Learning from single and combined changes in a minibinder against an Enterobacterales repressor

The target is Repressor, from Enterobacterales.

Target sequence: MAKEIVTGKDLERWRYDHGFVVGTAAECFGIQRAKWESLVRNDEIITNARILNLFHIYTQFPETIPVAPSFDYIGLFNELGFANNTRDKKEFARLFGMSIPGTYRIMDKNSAQRDIEAYAQALKRTGAKGKDLLFLMRKISQKSETVIEAGEEAMKEKASKKKVKGDAK

Starting binder sequence: MRSRRSRERARRRIALVRRAIAKARERGDEESEEYLVARFGELREAGYDPESEELRSFLVFVRYMLS

This is the structural model for those sequences.
Amino acid sequence: MAKEIVTGKDLERWRYDHGFVVGTAAECFGIQRAKWESLVRNDEIITNARILNLFHIYTQFPETIPVAPSFDYIGLFNELGFANNTRDKKEFARLFGMSIPGTYRIMDKNSAQRDIEAYAQALKRTGAKGKDLLFLMRKISQKSETVIEAGEEAMKEKASKKKVKGDAK
Amino acid sequence: MRSRRSRERARRRIALVRRAIAKARERGDEESEEYLVARFGELREAGYDPESEELRSFLVFVRYMLS
């Protein structure tokens, strides 16, 4: 049997091969993000049996990994019919309620933070694809934008009423 | 051999799409109306296969427009 040493680089390779962000990978092993990063940075030899047991079972039986792989955002961008130009990147950002720099980061890493990931996974579960999905996302975004505008107006009116009442004193 | 239930499902789905088009029109949502009409025509030419991913996908958007 070949000798096997498992190190922080093996954990990082595992994370990369499965498309997980660092936080998700650490959760799969029941450790803190900071611990994962330390193991990887120092290329520590792994002597923790609980980490090793999980590494071995996840390697042999990937279906036992408790979370789905991260969403394929590059694939989604292409599925929506977007090309690599400023206009389409602006719409992709708007559809997810995020900044344009945030879009560049997601496309660069093909991964996203938890709230964006949750929405992407929910969209996948609807079964909508291609242009049907694009139009669904447009309508959802438009509805949210309308609700935001109404809420901001209500907050301004409430603050203005309170100021007028206080001033009349 | 096509079943009566299959034909009845197709009729109900066509009715949902027509309602979604009417809703888009009523709301002045020209972009959604144009898409619904065009996509409806494409699926009509394809015969409304009730098991197709394309029809299932389209009905997600249709149902959102009706909600």
């Amino acid at each position: 049997m070949a000798k096997e040493i498992v190190t922080g680089k093996d954990l990082e390779r595992w994370r990369y091969d499965h498309g997980f962000v660092v936080g998700t990978a650490a959760e799969c092993f029941g450790i803190q993000r900071a611990k994962w990063e330390s193991l990887v940075r120092n290329d520590e030899i792994i002597t923790n049996a609980r980490i090793l047991n999980l590494f071995h079972i996840y390697t042999q039986f990937p279906e036992t990994i408790p979370v789905a792989p991260s969403f394929d955002y590059i694939g989604l961008f292409n599925e929506l019919g977007f090309a690599n130009n400023t206009r389409d990147k602006k719409e992709f950002a708007r559809l997810f309620g995020m900044s344009i720099p945030g879009t560049y980061r997601i496309m660069d890493k093909n991964s996203a933070q938890r709230d964006i990931e949750a929405y992407a996974q929910a969209l996948k579960r609807t079964g909508a694809k291609g242009k049907d999905l694009l139009f669904l996302m447009r309508k959802i975004s438009q509805k949210s934008e309308t609700v935001i505008e109404a809420g901001e107006e209500a907050m301004k009116e409430k603050a203005s009423k309170k100021k007028v009442k206080g001033d009349a004193k | 051999m096509r079943s009566r239930r299959s034909r009845e499902r197709a009729r109900r789905r066509i009715a949902l799409v027509r309602r979604a088009i009417a809703k888009a029109r009523e709301r002045g949502d020209e972009e959604s109306e144009e898409y619904l009409v065009a996509r409806f025509g494409e699926l009509r030419e394809a015969g409304y296969d009730p098991e197709s991913e394309e029809l299932r996908s389209f009905l997600v958007f249709v149902r959102y427009m009706l909600s």

Every structure and every binding effect described here is computed, not measured in a laboratory.

Trial 1 changes arginine 7 to alanine in the binder's helix 1 and tyrosine 64 to phenylalanine in its helix 3. Compared with the starting design, which is the current lead, the pair is predicted to be about equivalent, so the lead stays as it is. Arg7 has no steady contact with the target, and neither does Ala7. Tyr64 packs on the target's Leu136, Lys139 and Ile140; Phe64 keeps these and adds the target's Gln60 and Phe61. The ring seems to matter more here than the hydroxyl, which makes no hydrogen bond in the model.

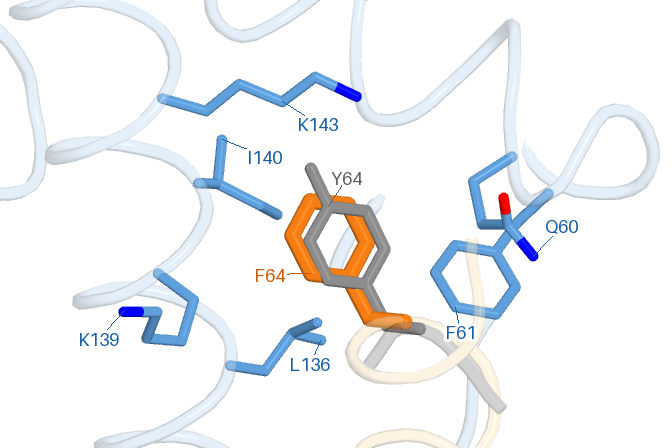
Tyrosine 64 to phenylalanine, old side chain gray and new one orange, beside the target's Leu136, Lys139 and Ile140 in blue. In every panel, a dashed line is a polar contact in that particular model; the description keeps to bonds found in a majority of the models.

Trial 2 starts again from the starting design and changes glutamate 42 to tyrosine in helix 2, valine 60 to alanine in helix 3, and tyrosine 64 to phenylalanine. Against the target, this triple form is predicted to perform worse than the current lead, and it is set aside. Ala60 still packs on the target's Thr126 and Ala128, as Val60 does, and Phe64 gains Lys143 while keeping its other neighbors. Position 42 has no steady contact before or after. The contacts therefore do not explain the loss.

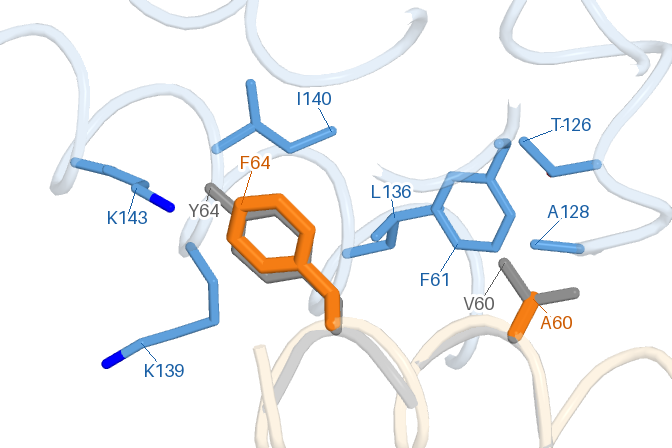
Tyrosine 64 to phenylalanine and valine 60 to alanine, near the target's Thr126, Ala128, Leu136 and Lys139.

Trial 3 changes arginine 39 to tyrosine in helix 2 and phenylalanine 58 to leucine in helix 3. The binding call is a large predicted loss, and the lead is unchanged. In the lead, Arg39 forms a salt bridge with the target's Asp132, while Phe58 packs on that same aspartate and hydrogen-bonds to it through its own backbone. The new complex has no reliable modelled placement, so its contacts cannot be read. Tyrosine carries no positive charge to pair with Asp132, which may contribute.

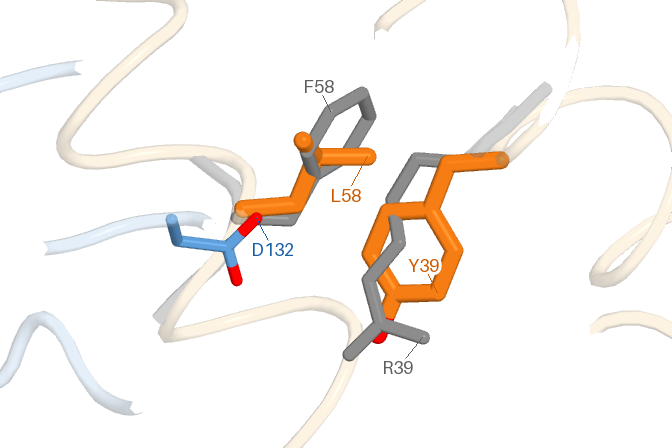
Phenylalanine 58 to leucine and arginine 39 to tyrosine, around the target's Asp132.

Trial 4 makes three changes in helix 3: glutamate 54 to arginine, serine 57 to isoleucine, and phenylalanine 58 to valine. Swapped into the current lead, they are predicted to impair binding severely, and none is kept. Glu54 only grazes the target's Asp132. Ser57 does more: it packs on Ala128, and its side chain hydrogen-bonds to the backbone of Lys129 and to Asp132. Isoleucine cannot make those hydrogen bonds, a likely part of the loss, though the model gives no dependable view of the new arrangement.

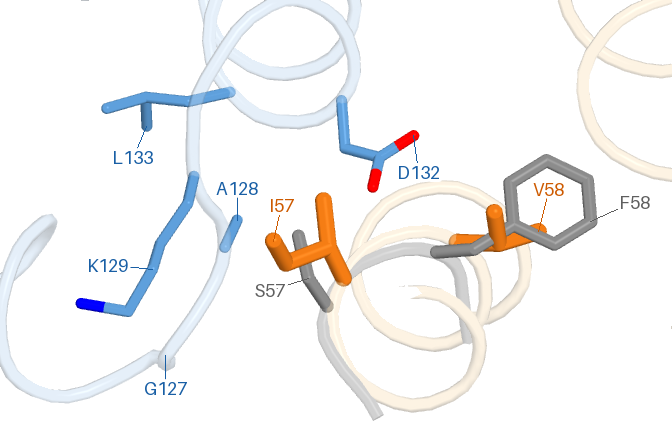
Serine 57 to isoleucine and phenylalanine 58 to valine, laid onto the earlier design's pose near the target's Ala128, Lys129 and Asp132.

Trial 5 changes tyrosine 35 to methionine in helix 2, and valine 60 to leucine and phenylalanine 61 to arginine in helix 3. Our calculations strongly disfavor complex formation with these changes, so the starting design still leads. Tyr35 packs on the target's Lys131, Asp132 and Phe135 and hydrogen-bonds to Asp132, through both its side chain and its backbone. The binder's Phe61 packs on Phe135, Leu136 and Lys139. Methionine lacks the hydroxyl, and arginine brings positive charge near Lys139; either could hurt, but the trial cannot separate them.

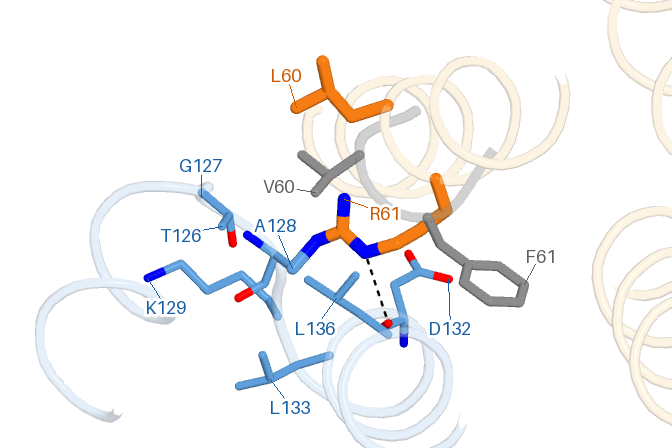
Phenylalanine 61 to arginine and valine 60 to leucine, near the target's Thr126, Ala128, Asp132 and Leu136.

Trial 6 changes three neighbors in helix 3: leucine 59 to methionine, valine 60 to alanine, and phenylalanine 61 to valine. The consequence for binding is a predicted improvement, and all three changes are carried forward in a new lead. Position 59 has no steady target contact either way, and Ala60 keeps the packing on Thr126 and Ala128. Val61 packs on Asp132 and Phe135 instead of Phe135, Leu136 and Lys139. Elsewhere, Ser32 gains a hydrogen bond to Lys139 and Tyr35 one to the backbone of Lys131, while Glu31 loses its contacts with Phe135 and Arg138. The smaller side chains may let the helices settle differently, but no single change can be credited.

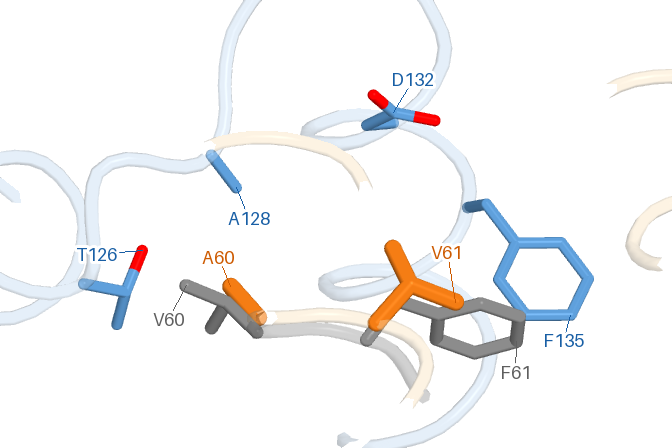
Phenylalanine 61 to valine and valine 60 to alanine, near the target's Thr126, Ala128, Asp132 and Phe135.

Trial 7 changes leucine 55 to tyrosine and tyrosine 64 to phenylalanine, both in helix 3. Relative to the current lead, the pair is predicted to be better, and both changes are carried forward. Position 55 has no steady target contact before or after. Phe64 keeps Leu136, Lys139 and Ile140 and adds the target's Lys143, while Ser57 loses its packing on Asp132. The extra packing fits the gain, but the same change at 64 is roughly neutral in trial 1, so it is not a proven cause.

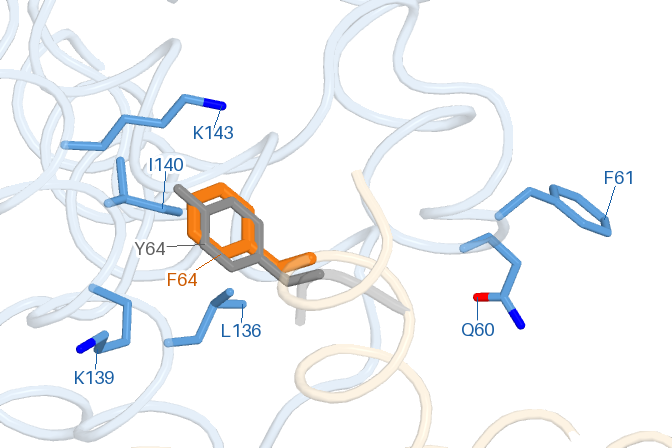
Tyrosine 64 to phenylalanine, near the target's Leu136, Lys139, Ile140 and Lys143.

Trial 8 changes arginine 39 to asparagine and serine 57 to histidine. Against the target, this form is predicted to perform far worse than the current lead, which stays. Arg39 holds its salt bridge with Asp132 despite sitting near the like-charged Lys131, and Ser57 keeps its hydrogen bonds to Asp132 and the backbone of Lys129. Asparagine is neutral, so the salt bridge cannot form, and histidine is much larger than serine. No trustworthy pose shows what replaces the old contacts.

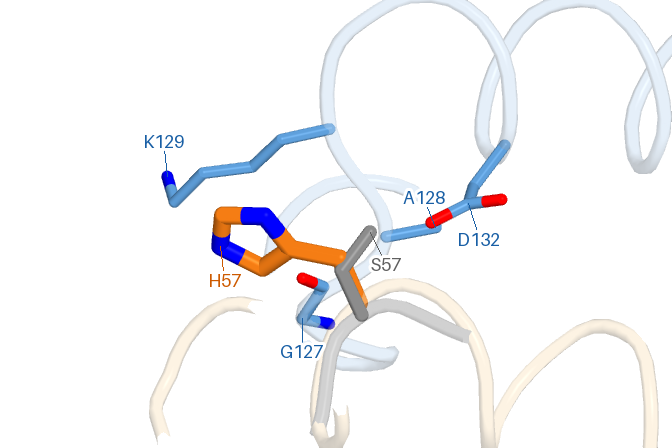
Serine 57 to histidine, laid onto the earlier design's pose near the target's Ala128, Lys129 and Asp132.

Trial 9 changes glutamate 31 to histidine and arginine 39 to glutamine, both in helix 2. The binding call is a predicted loss, and the lead is retained. Glu31 packs on Phe135 and forms a salt bridge with Lys139; His31 has only a marginal touch on Phe135. Gln39 hydrogen-bonds to Lys131 and Asp132 but has no charge for a salt bridge. Hydrogen bonding alone may not make up for two lost charge pairs.

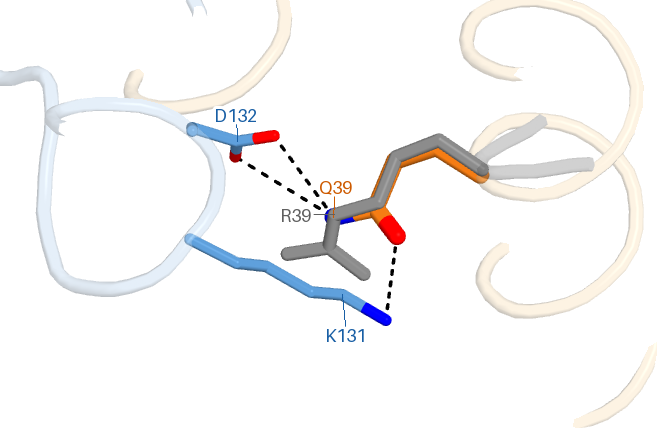
Arginine 39 to glutamine, beside the target's Lys131 and Asp132.

Trial 10 changes tyrosine 35 to methionine, glutamate 53 to arginine in helix 3, and valine 61 to isoleucine. Introduced into the current lead, the set is predicted to impair binding greatly, and it is dropped. Met35 still packs on Phe135 but loses the hydrogen bonds to Asp132 and to the backbone of Lys131 and Asp132. Ile61 packs on Asp132 and Phe135 just as Val61 does, and Glu53 had only a slight contact with Lys129. The lost tyrosine hydrogen bonds are the clearest difference.

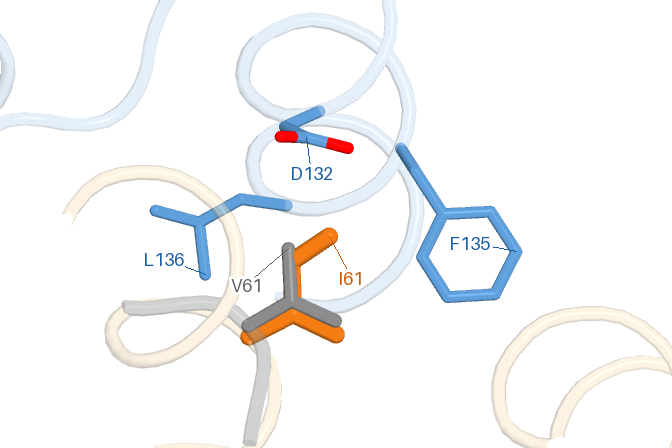
Valine 61 to isoleucine, near the target's Asp132, Phe135 and Leu136.

Trial 11 changes glutamate 31 to asparagine and arginine 39 to serine. Our calculations indicate that the pair strongly disfavors complex formation, so the lead does not move. Asn31 keeps a faint contact with Phe135 and no salt bridge with Lys139, and the short Ser39 hardly reaches Lys131 or Asp132. New contacts appear elsewhere, including Ser57 with Lys129 and Ala60 with the target's Phe61, yet they do not offset the predicted loss. Both helix 2 charges are gone, which probably matters.

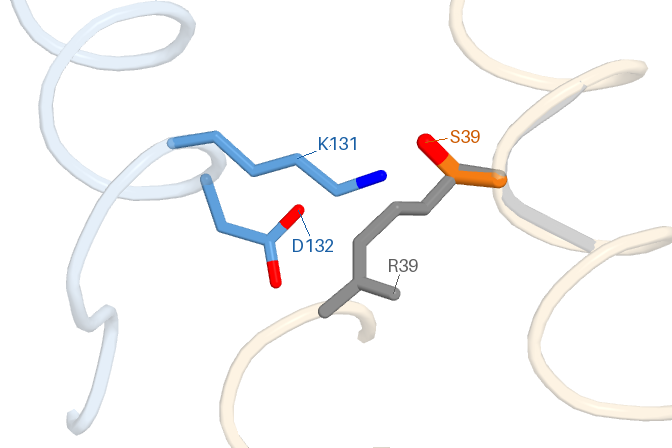
Arginine 39 to serine, beside the target's Lys131 and Asp132.

Trial 12 changes tyrosine 35 to glutamine and phenylalanine 64 to tyrosine. Binding is predicted to worsen by a large margin, and the lead keeps its tyrosine and phenylalanine. Gln35 packs on Phe135 but makes none of Tyr35's hydrogen bonds, even though it is polar. Tyr64 loses only the contact with Lys143. Polarity alone does not appear to replace the tyrosine at 35, although the two changes are tested together.

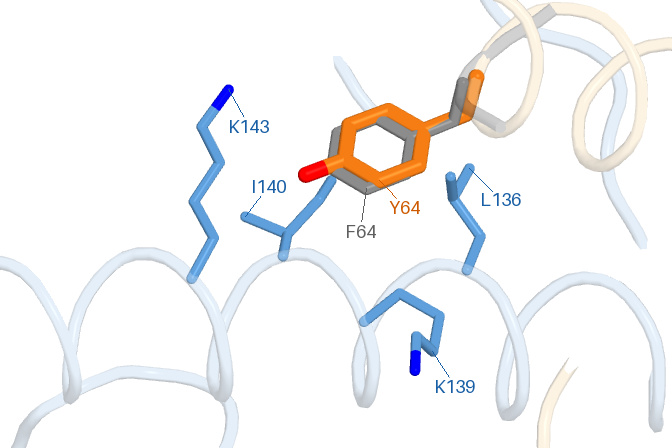
Phenylalanine 64 to tyrosine, near the target's Leu136, Lys139, Ile140 and Lys143.

Trial 13 changes glutamate 31 to tyrosine, tyrosine 35 to arginine, and serine 57 to tyrosine. Measured against the current lead in the model, this triple form is predicted to be far worse and goes no further. It replaces an acid that pairs with Lys139, an aromatic hydrogen-bonder, and a small polar residue beside Ala128. Arg35 would also add positive charge near Lys131, a plausible penalty. With no dependable pose, the separate effects stay unknown.

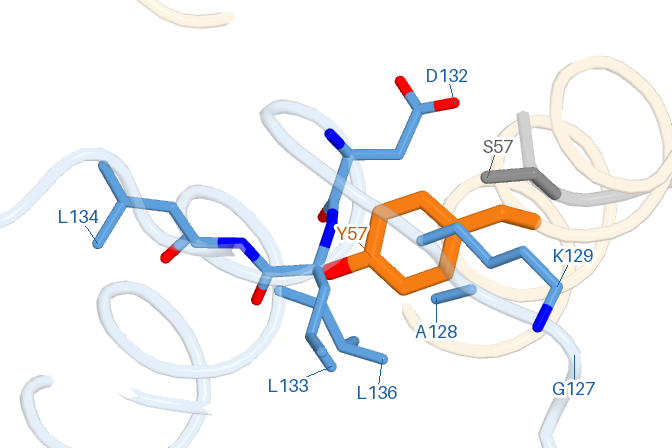
Serine 57 to tyrosine, laid onto the earlier design's pose near the target's Ala128, Lys129 and Asp132.

Trial 14 changes glutamate 51 to leucine, in a loop, and methionine 65 to isoleucine, in helix 3. Against the target, this form is predicted to perform better than the current lead, and both changes are carried forward. Neither position has a steady target contact before or after. The one listed gain is elsewhere: Glu31 hydrogen-bonds to Gln142. The contacts give no direct reason for the improvement.

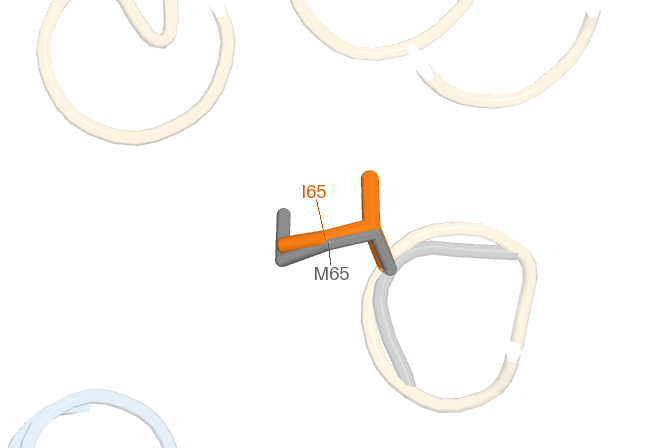
Methionine 65 to isoleucine, with no target residue close enough to be drawn.

Trial 15 changes tyrosine 35 to leucine, alanine 60 to asparagine, and phenylalanine 64 to tyrosine. The binding call is a large predicted loss, and the lead is untouched. Leucine cannot make Tyr35's hydrogen bonds, and asparagine puts a larger polar group where Ala60 packs on Thr126 and Ala128. The new pose is too uncertain to show which matters more.

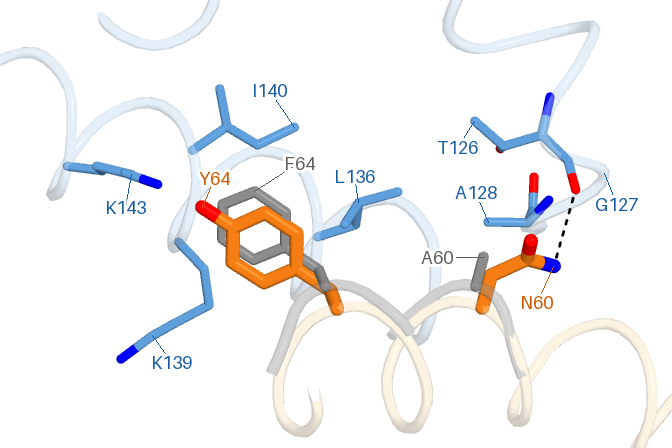
Phenylalanine 64 to tyrosine and alanine 60 to asparagine, near the target's Thr126, Ala128, Leu136 and Lys139.

Trial 16 changes glutamate 42 to tyrosine, tyrosine 55 to serine, and valine 61 to phenylalanine. Placed in the current lead, the three are predicted to impair binding greatly, and none is adopted. Glu42 now has a salt bridge with Lys131, which Tyr42 loses. Phe61 regains Leu136 and Lys139 but gives up Asp132, while Glu31 and Ser32 lose their polar contacts with Lys139 and Gln142. More packing at 61 comes with fewer charge and hydrogen-bond contacts around it.

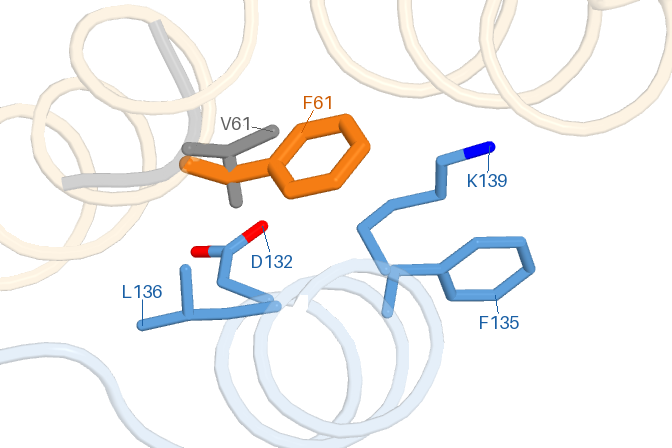
Valine 61 to phenylalanine, near the target's Asp132, Phe135, Leu136 and Lys139.

Trial 17 changes tyrosine 35 to phenylalanine, phenylalanine 58 to tyrosine, and alanine 60 to phenylalanine. Our calculations indicate that the set strongly disfavors complex formation, so it is rejected. Phe35 keeps an aromatic ring on Phe135 and adds Lys131, but without a hydroxyl it loses every side-chain hydrogen bond. Tyr58 retains its backbone hydrogen bond to Asp132, and Phe60 still packs on Thr126 and Ala128, though Ser57 loses Ala128. The missing hydroxyl at 35 is a likely contributor, not an isolated cause.

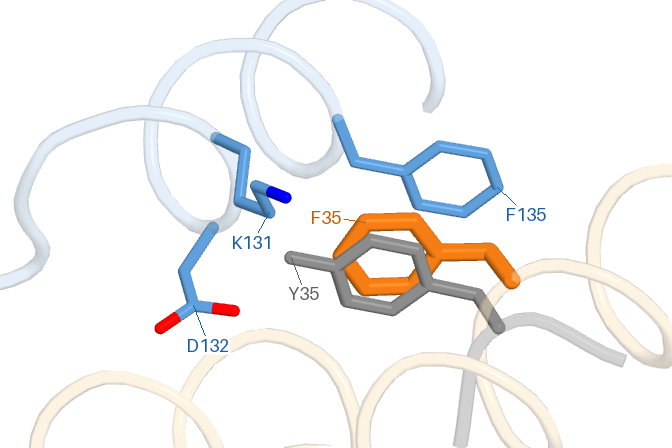
Tyrosine 35 to phenylalanine, near the target's Lys131, Asp132 and Phe135.

Trial 18 changes serine 57 to phenylalanine and alanine 60 to serine. Binding is predicted to worsen by a large margin, and the lead stands. Phe57 is bulky and cannot replace the serine's hydrogen bonds to Asp132 and the backbone of Lys129. Ser60 is a modest change in size, but its share is unknown, since the pair has no well-defined pose.

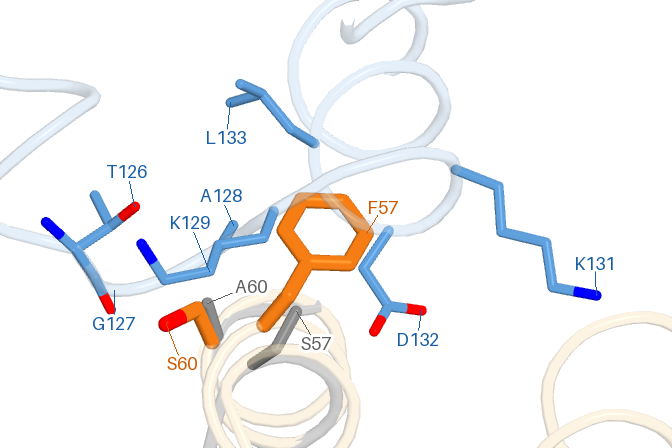
Serine 57 to phenylalanine and alanine 60 to serine, laid onto the earlier design's pose near the target's Thr126, Ala128, Lys129 and Asp132.

Trial 19 changes glutamate 42 to tryptophan and phenylalanine 58 to histidine. Compared with the current lead, the pair is predicted to be worse, and it is not kept. His58 keeps the backbone hydrogen bond to Asp132 and adds a side-chain hydrogen bond and packing there. Trp42, however, loses the salt bridge with Lys131, and Ser57 loses its packing on Ala128. The added contacts at 58 evidently do not compensate in the model.

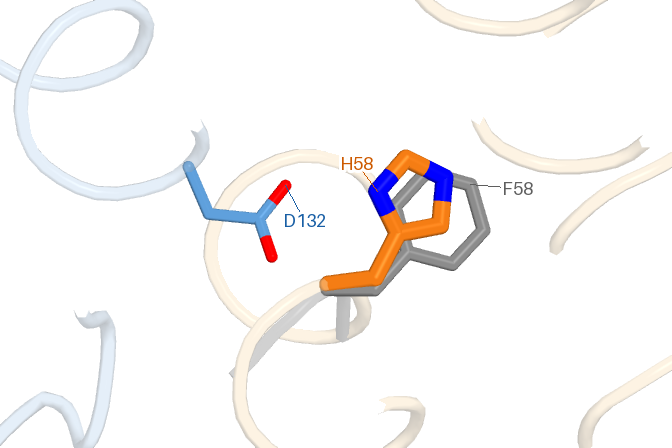
Phenylalanine 58 to histidine, beside the target's Asp132.

The overall best is the lead from trial 14, predicted to bind far better than the starting design. It carries leucine 51, tyrosine 55, methionine 59, alanine 60, valine 61, phenylalanine 64 and isoleucine 65.

Final design sequence: MRSRRSRERARRRIALVRRAIAKARERGDEESEEYLVARFGELREAGYDPLSEEYRSFMAVVRFILS

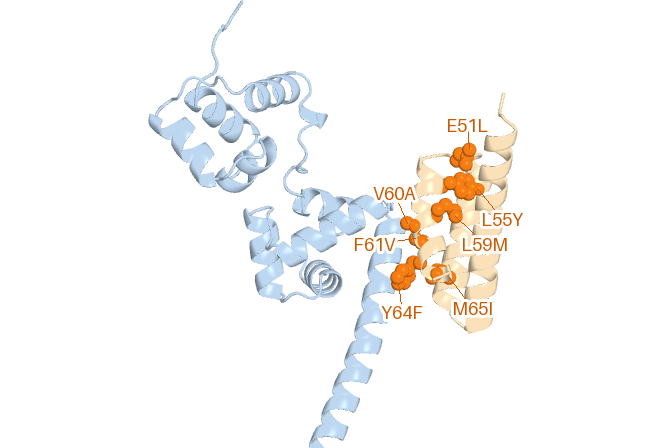
The whole final complex, target pale blue and binder pale orange, with the side chains that differ from the start as orange spheres.

What this target wants, as far as the predictions go, is a binder whose helix 2 matches its charges and whose helix 3 fits closely against it. At 35, they favor tyrosine, which combines a ring on Phe135 with hydrogen bonds around Lys131 and Asp132; methionine, glutamine, arginine, leucine and phenylalanine all appear only in far worse sets. At 39, they favor arginine for Asp132, since tyrosine, asparagine, glutamine and serine all accompany losses. Acids at 31 and 42 suit Lys139 and Lys131, and their neutral replacements never appear in a winning set.

On helix 3, the predictions favor a small polar serine at 57 and avoid bulky or greasy side chains there. Phenylalanine at 58 survives every comparison, though its side chain's role is unclear. Alanine at 60 and valine at 61 belong to an improved set, while larger or polar alternatives at 60 accompany losses. At 64, an aromatic ring on Leu136, Lys139 and Ile140 is favored, with little to separate phenylalanine from tyrosine. Most of these changes were tested in groups, so each lesson is a tendency, not an isolated effect. Positions 51, 55, 59 and 65 are a reminder that predicted gains can also come with changes that never touch the target.